The target was a probable dihydroxyacetone kinase regulator from Clostridia, or possibly one domain of it: MAGFTKEIIIQTLLELLNEKPLAKITVKDIVERCGVNRNTFYYHFRDIPDVMHFALKREADRVMSSQMEIGSFMEGLVLLAERLGENKKAILHIYRSADKEVIAKHLRELAEYIITQYAGKDSDLAQIPEKDKKLLIHYEKCVIVGMLLDWMDQGMKYDLVEYARRLNAILKEHGMW

The starting design was a 63-residue minibinder: MKTIDEILEELIRAAKNSGYSEPVKKIILKHLKIVEGIEDPDTKRVFVSGYAYLFGIEVERDQ

In silico complex, binder last:
């Protein structure tokens, strides 16, 4: 049940992130909260940044396994914004404590994963030469990350999900999707 | 301090002058044109920020 123990450690880190910034969380905090010993922690993870890395990748996998039919990159933004918004306090405790470049790197990876998974389903993309398709995926990735980073810079105080849905509807009306 | 419309003009220029292929430029410019037509300034600002990230242009908060 090694997967179960990893899951408990990740969930415990997420719970602690709702209480305090990432920089103030220790391995001792985690093992005391979830009832594992220190050796069990280090069997699964090198350090707390390693736990954070796996947590972010797990969220990406959950987004992709959700059975959501994403027909545009804006719908990808909606899904990401919903998931990040469910953990607002924890996300801000990561964002404000960590190097912005580390967060941007993980967001770029997540956005690329989502866009790539659904790019082949878009009939307009199927008509574009492969080298141009790669550039469009890069463009879409950067737009999503830019919107997410602006949202986090402003303390996630506005409803990005609503704005993303609005843009998606506008783009559909103009024949972009 | 730049207005959202000034940043959008800068984005349009950057897209036109970019090294992207003409098909990619056309798609980017079409998206920017749609964003330019958005009347709600809060909605427009949110979308401008995403495109600004692509070209390394900083978006400042409105008062």
């Amino acid at each position: 049940m090694a997967g179960f123990t990893k899951e408990i450690i990740i969930q415990t880190l997420l719970e602690l992130l709702n209480e305090k910034p990432l920089a103030k969380i220790t391995v001792k905090d985690i093992v005391e909260r979830c009832g594992v010993n220190r050796n069990t922690f280090y069997y699964h993870f090198r350090d707390i940044p390693d736990v954070m890395h796996f947590a972010l990748k797990r969220e990406a996998d959950r987004v992709m396994s959700s059975q959501m039919e994403i027909g545009s990159f804006m719908e990808g933004l909606v899904l990401l914004a919903e998931r990040l918004g469910e953990n607002k306090k924890a996300i801000l405790h990561i964002y404000r404590s960590a190097d912005k470049e580390v967060i941007a790197k993980h967001l770029r990876e997540l956005a690329e994963y989502i866009i790539t998974q659904y790019a082949g389903k878009d009939s307009d993309l199927a008509q574009i030469p492969e080298k141009d398709k790669k550039l469009l995926i890069h463009y879409e990735k950067c737009v999503i990350v830019g919107m997410l980073l602006d949202w986090m810079d402003q303390g996630m105080k506005y409803d990005l999900v609503e704005y993303a849905r609005r843009l998606n509807a506008i783009l559909k009306e103009h024949g972009m999707w | 301090m730049k207005t959202i419309d000034e940043i959008l003009e800068e984005l349009i220029r950057a897209a036109k002058n970019s090294g992207y292929s003409e098909p990619v430029k056309k798609i980017i410019l079409k998206h920017l044109k749609i964003v330019e037509g958005i009347e709600d300034p809060d909605t427009k600002r949110v979308f401008v920020s995403g495109y600004a990230y692509l070209f390394g242009i900083e978006v400042e908060r409105d008062q």

The site was a mostly helical surface of the target. It included a stretch from D132 to Q154, another from L160 to H174, and the loops beside them, with a mixture of aromatic, aliphatic and charged side chains. All structures and outcomes described here are computer predictions, and none was checked in the laboratory. Each mutant was made from the best design so far and compared with it. At first that was the starting design, which could not be placed reliably on the target.

The first mutant was D42Y+Y53S, which put a ring in place of an acid and a small hydroxyl side chain in place of a ring, both in the binder's third helix. Without a reliable pose, neither old residue had known partners. The pair was expected to hurt and was dropped. The mutant's position was also uncertain, so contacts offered no explanation.

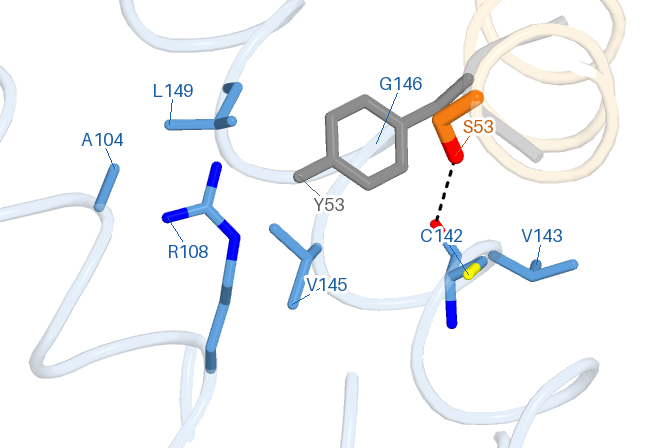
Y53S is shown near the target's R108, C142, V145 and L149, with the old side chain in gray, the new one in orange and target residues in blue. Throughout, dashed lines are the polar contacts of just the one model drawn; a bond that most other predictions lack is treated as absent in the text.

Y53M changed the same binder tyrosine alone, replacing a rigid ring of unknown contacts with a flexible, nonpolar chain. This was expected to hurt, and the binding mode stayed unresolved. Methionine lacks both the flat face and the hydroxyl of tyrosine, but nothing here showed whether either mattered.

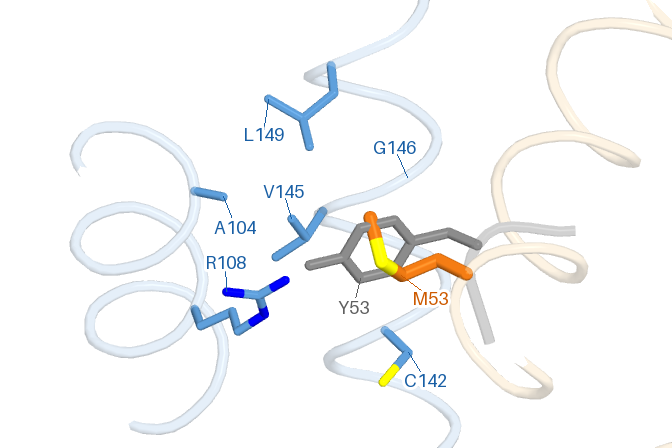
Position 53 in Y53M appears with the target's R108, C142, V145 and L149.

I34W placed the largest side chain in the binder's second helix, where the isoleucine had no established partner. The expected effect was harmful. No dependable pose emerged, leaving it open whether the extra bulk troubled the interface or the binder's own fold.

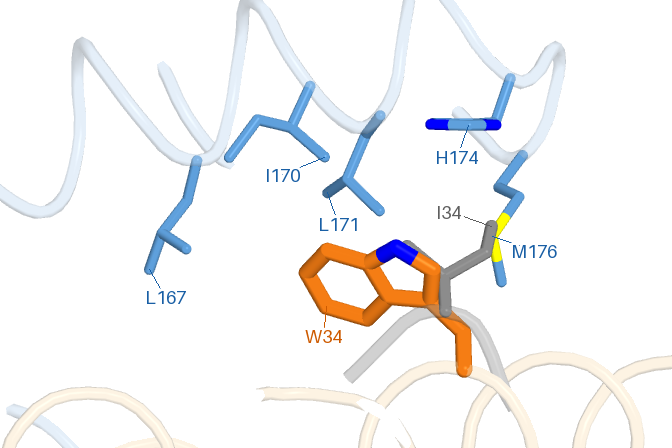
The I34W substitution is drawn beside target residues L167, I170, L171, H174 and M176.

I28L, also in the second helix, kept the size of a residue whose contacts were undefined and moved its branch point. Conservative as it was, it was expected to hurt. The binder remained unplaced, and the cause was unclear.

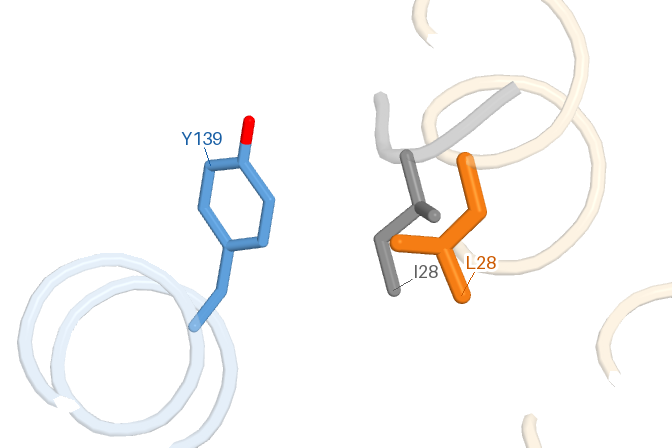
This view shows I28L and the target's Y139.

V24I added one carbon to another binder residue of that helix, again with no assignable contacts. It was expected to make little difference. The pose was still uncertain, and the valine was kept.

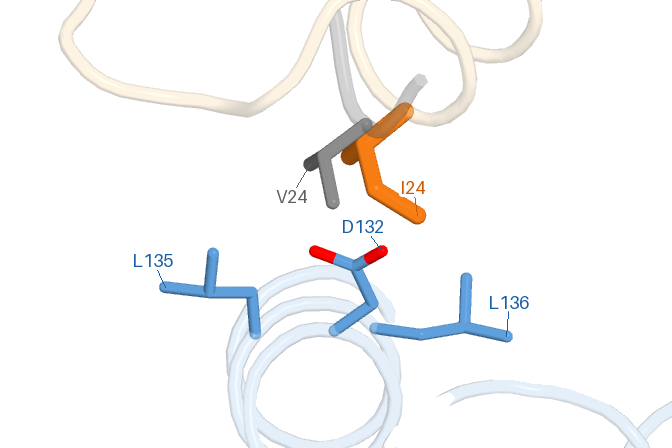
V24I is shown with the target's D132, L135 and L136.

D40Y+G50E removed an acid from the loop before the binder's third helix and introduced one within the helix. Neither original residue had a known place against the target. Together the substitutions were expected to hurt, and with the mutant equally hard to position, neither could be singled out.

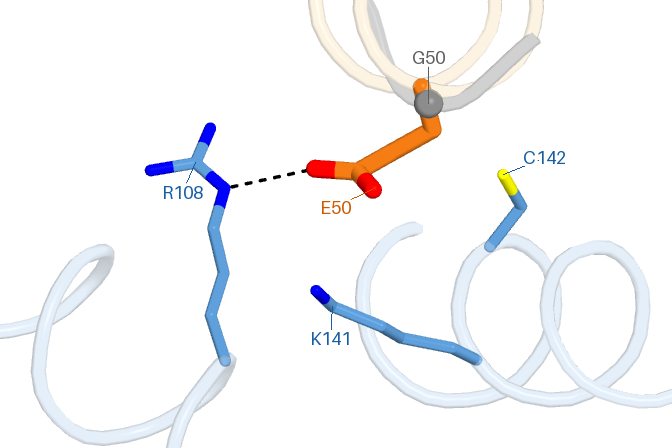
G50E is shown near the target's R108, K141 and C142, with the old binder laid onto the new pose.

S21F+Y53E put an aromatic ring in the loop before the binder's second helix and a negative charge at position 53. What the serine and tyrosine touched was unknown. This combination was also expected to hurt, and it yielded no trustworthy interface from which to read a reason.

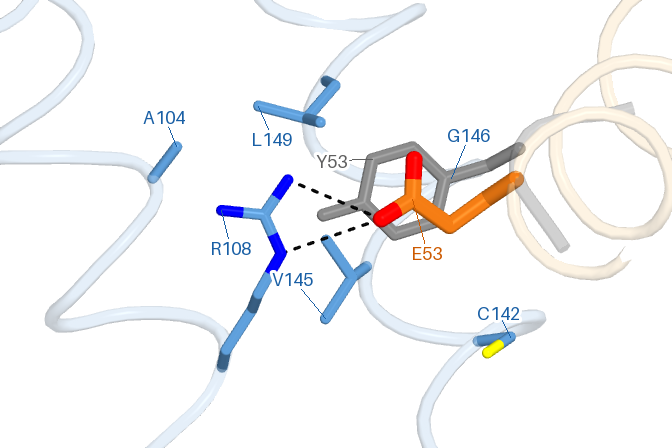
Y53E is drawn among target residues R108, C142, V145 and L149.

S21D changed that binder serine, still without defined partners, to a short acidic residue. Harm was the expected result. The complex stayed too uncertain to say whether the charge was responsible.

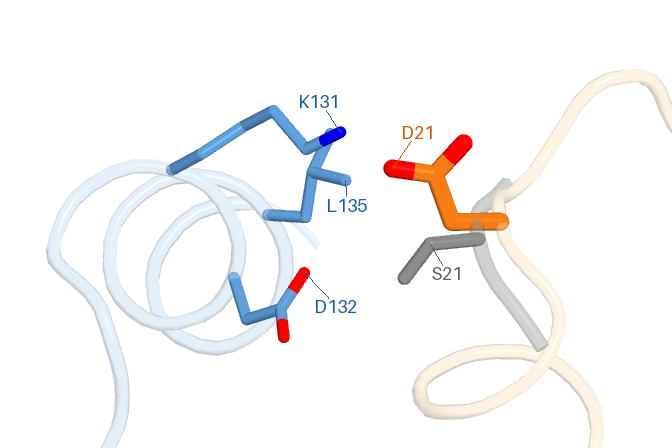
The close-up of S21D includes the target's K131, D132 and L135.

G50A added a methyl group to the binder's third helix, at a glycine with no established contacts. It was expected to hurt and brought no clear pose. Alanine usually stabilizes a helix relative to glycine, so one tentative reading was that this position had little room, which would also fit the earlier mutant containing G50E. The starting design remained the best design so far.

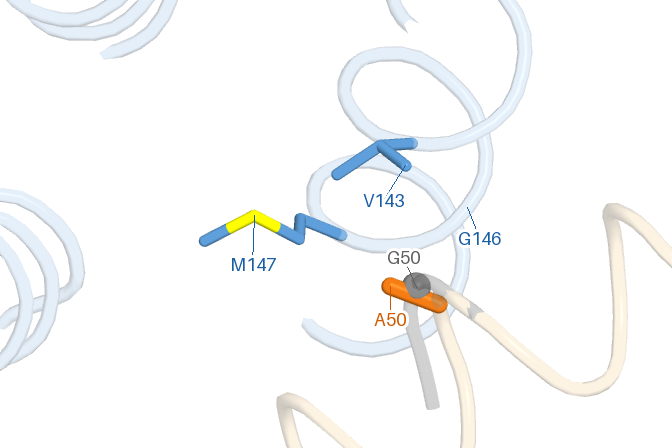
G50A appears alongside the target's V143, G146 and M147.

T43L replaced a small, polar residue early in the binder's third helix with a larger hydrocarbon. The threonine had no identifiable partners. This substitution was expected to help greatly, and the mutant became the best design so far. The binder now took a well-defined position, with L43 lying against the target's Y163, R166 and L167. An aromatic ring, a leucine and the carbon stem of an arginine together make a good bed for a nonpolar side chain. Leucine probably filled it better than threonine, without burying a hydroxyl, and its stronger preference for helices may have contributed.

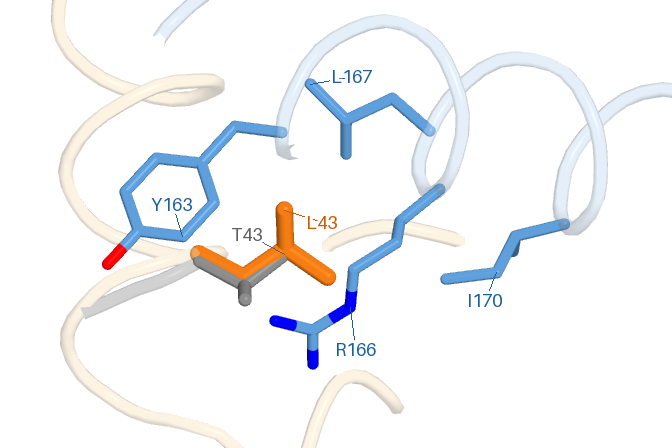
T43L is shown with target residues Y163, R166, L167 and I170.

I28Y+Y53W, made on the T43L design, enlarged two binder side chains. I28 had rested against the target's Y139. Y53 had formed a hydrogen bond with the target's R108 while its ring lay along C142, V145, G146 and L149. The pair was expected to hurt badly, and the defined pose disappeared. A glycine leaves a shallow hollow on a helix, and tyrosine seemed suited to covering this one while reaching R108. Serine, methionine, glutamate and tryptophan all lack that combination of shape and hydroxyl. However, a tyrosine at binder position 28 could also have crowded Y139, so the loss could not be assigned to either substitution.

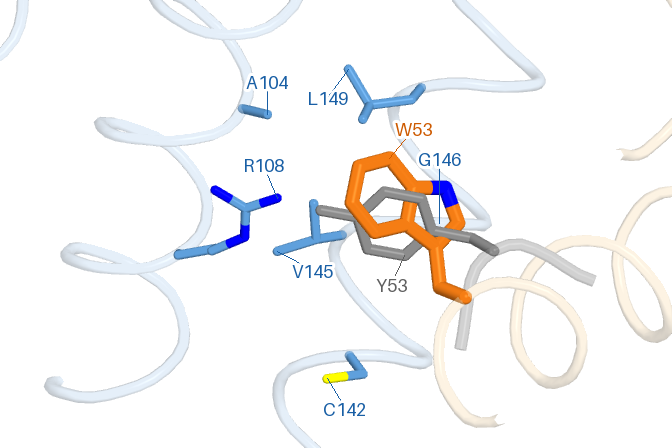
Y53W is drawn against the target's R108, C142, V145, G146 and L149.

I34V+R61F shortened one binder residue and removed the charge from another. I34 had touched the target's L171, H174 and M176, and R61, in the binder's tail, had formed salt bridges with the target's D150 and D153. The mutant was expected to hurt and was set aside. V34 still reached L171 and H174 but not M176, and F61 found no lasting partner, although binder V46 gained contact with the target's M147. Losing the charge pairing was a plausible cause, since phenylalanine offers little to two aspartates, but the smaller residue at 34 may have shared the cost.

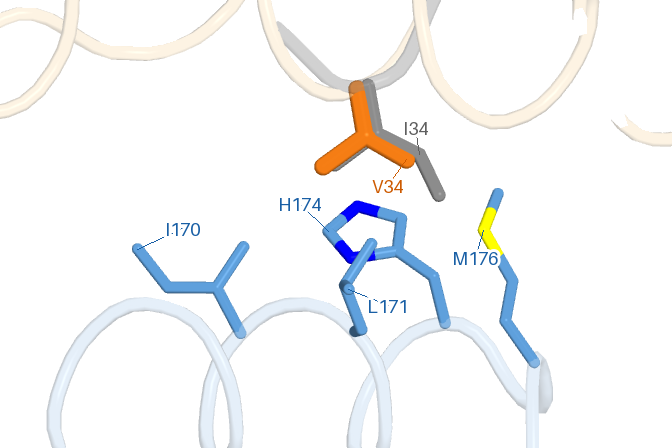
I34V appears beside the target's I170, L171, H174 and M176.

P23D+L43E introduced two acids into the binder. P23, at the start of the second helix, had sat against the target's P129, while L43 occupied the patch formed by Y163, R166 and L167. A large loss was expected, and the binder could no longer be placed with any certainty. Glutamate might have seemed a match for R166, but burying a charge beside Y163 and L167 would be costly. That was a likely explanation, though P23D could have added to the damage.

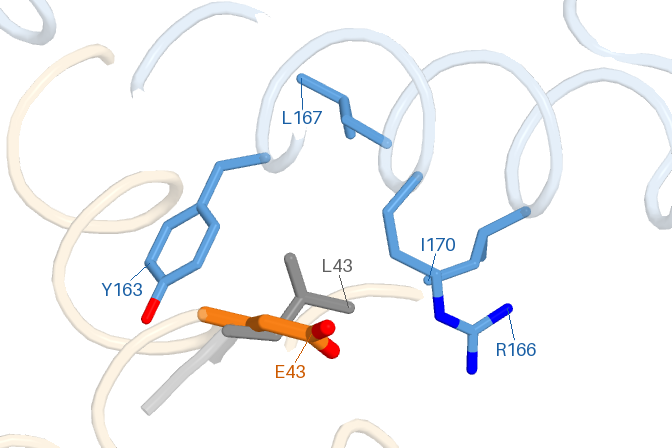
L43E is shown with the target's Y163, R166, L167 and I170.

L43Q changed only the binder leucine that met those same target residues, to a neutral, polar side chain of similar size. It was expected to hurt severely. The pose dissolved with no charge added and no second substitution involved. Glutamine is also comfortable in helices, so the simplest inference from threonine, glutamate and glutamine together was that this position needed a nonpolar surface.

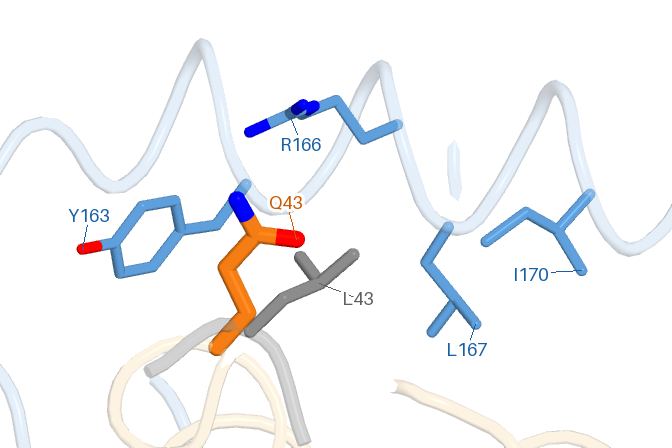
The view of L43Q includes target residues Y163, R166, L167 and I170.

Y20L altered the loop before the binder's second helix. The tyrosine had nestled against the target's L135 and Y139 and made a hydrogen bond to H138. The substitution was expected to do a great deal of harm, and T43L remained the best design so far. L20 only grazed L135, and nearby binder V24 gave up contact with the target's L136 while gaining it with D132. Being nonpolar was evidently not enough here. Leucine probably lacked the reach and flat face of the ring, and its side chain could not form the hydrogen bond.

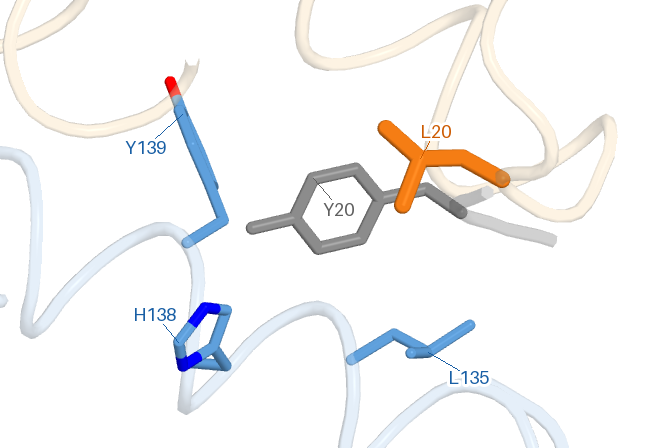
Y20L is drawn with the target's L135, H138 and Y139.

V46I+Y51I changed two residues in the binder's third helix. V46 had lain against the target's Y158 and Y163, and Y51 had touched Y139 and V143, with a hydrogen bond to Y139. The pair was expected to help, and it became the best design so far. I46 kept the valine's partners, whereas I51 only brushed Y139 and V143. Binder F47 exchanged contact with the target's M147 for V143, while binder I34 lost M176 and binder I38 lost I170. The extra carbon at 46 may have filled the space by the tyrosines better, or the smaller residue at 51 may have let F47 settle differently. The contacts did not clearly explain the gain, and neither substitution was tried alone.

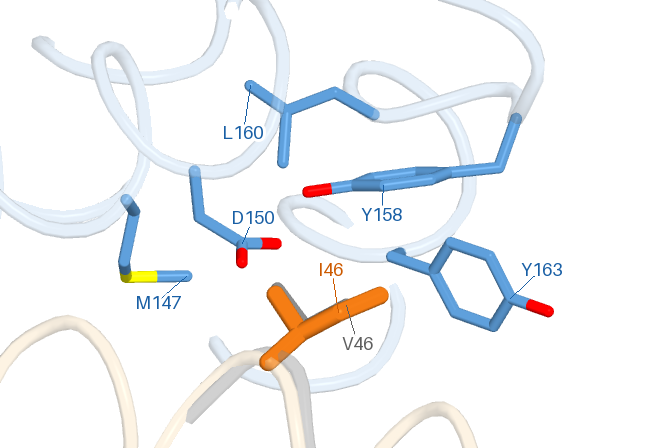
V46I is shown among the target's M147, D150, Y158, L160 and Y163.

The best design overall was therefore T43L+V46I+Y51I, which had a well-defined modelled interface and was expected to be far better than the start: MKTIDEILEELIRAAKNSGYSEPVKKIILKHLKIVEGIEDPDLKRIFVSGIAYLFGIEVERDQ

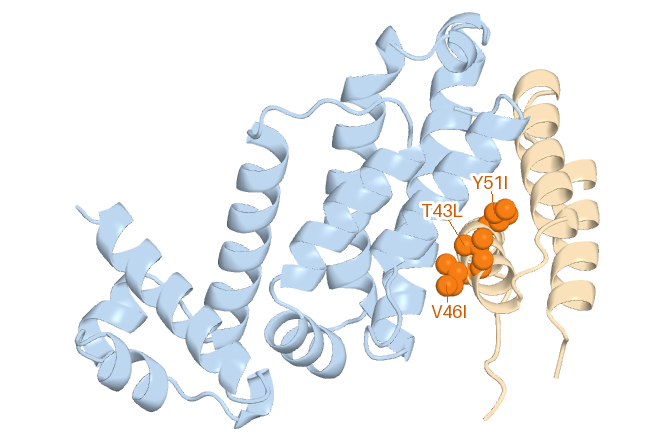
The whole final complex is shown with the target in pale blue, the binder in pale orange and the side chains that differ from the start as orange spheres.

For this target, the predictions favored a largely nonpolar interface built on the binder's second and third helices. The clearest requirement was a hydrophobic side chain such as leucine at binder position 43, against the target's Y163, R166 and L167. Next to it, binder I46 met Y158 and Y163, and F47 reached M74, V143, L167 and L171. Tyrosine was favored at binder position 20, by the target's L135, and at 53, where it covered the surface around G146 and bonded to R108. Along the second helix, binder V24, I27, I28 and I34 supplied aliphatic contacts, and H31 formed a hydrogen bond with the target's Y139.

Polar contacts in the final model also joined binder S21 to the target's D132, D40 to R166, and R45 to D150, while binder R61 now lay against Q154. These pairings were suggested by the structure more than established by single substitutions. The predictions argued most strongly against polar or charged residues at binder position 43 and against trading Y20 for leucine. More tentatively, they favored keeping glycine at 50, isoleucine at 28 and 34, serine at 21 and arginine at 61. Not every hydrogen bond had to be preserved, since the best design gave up the one made by binder Y51.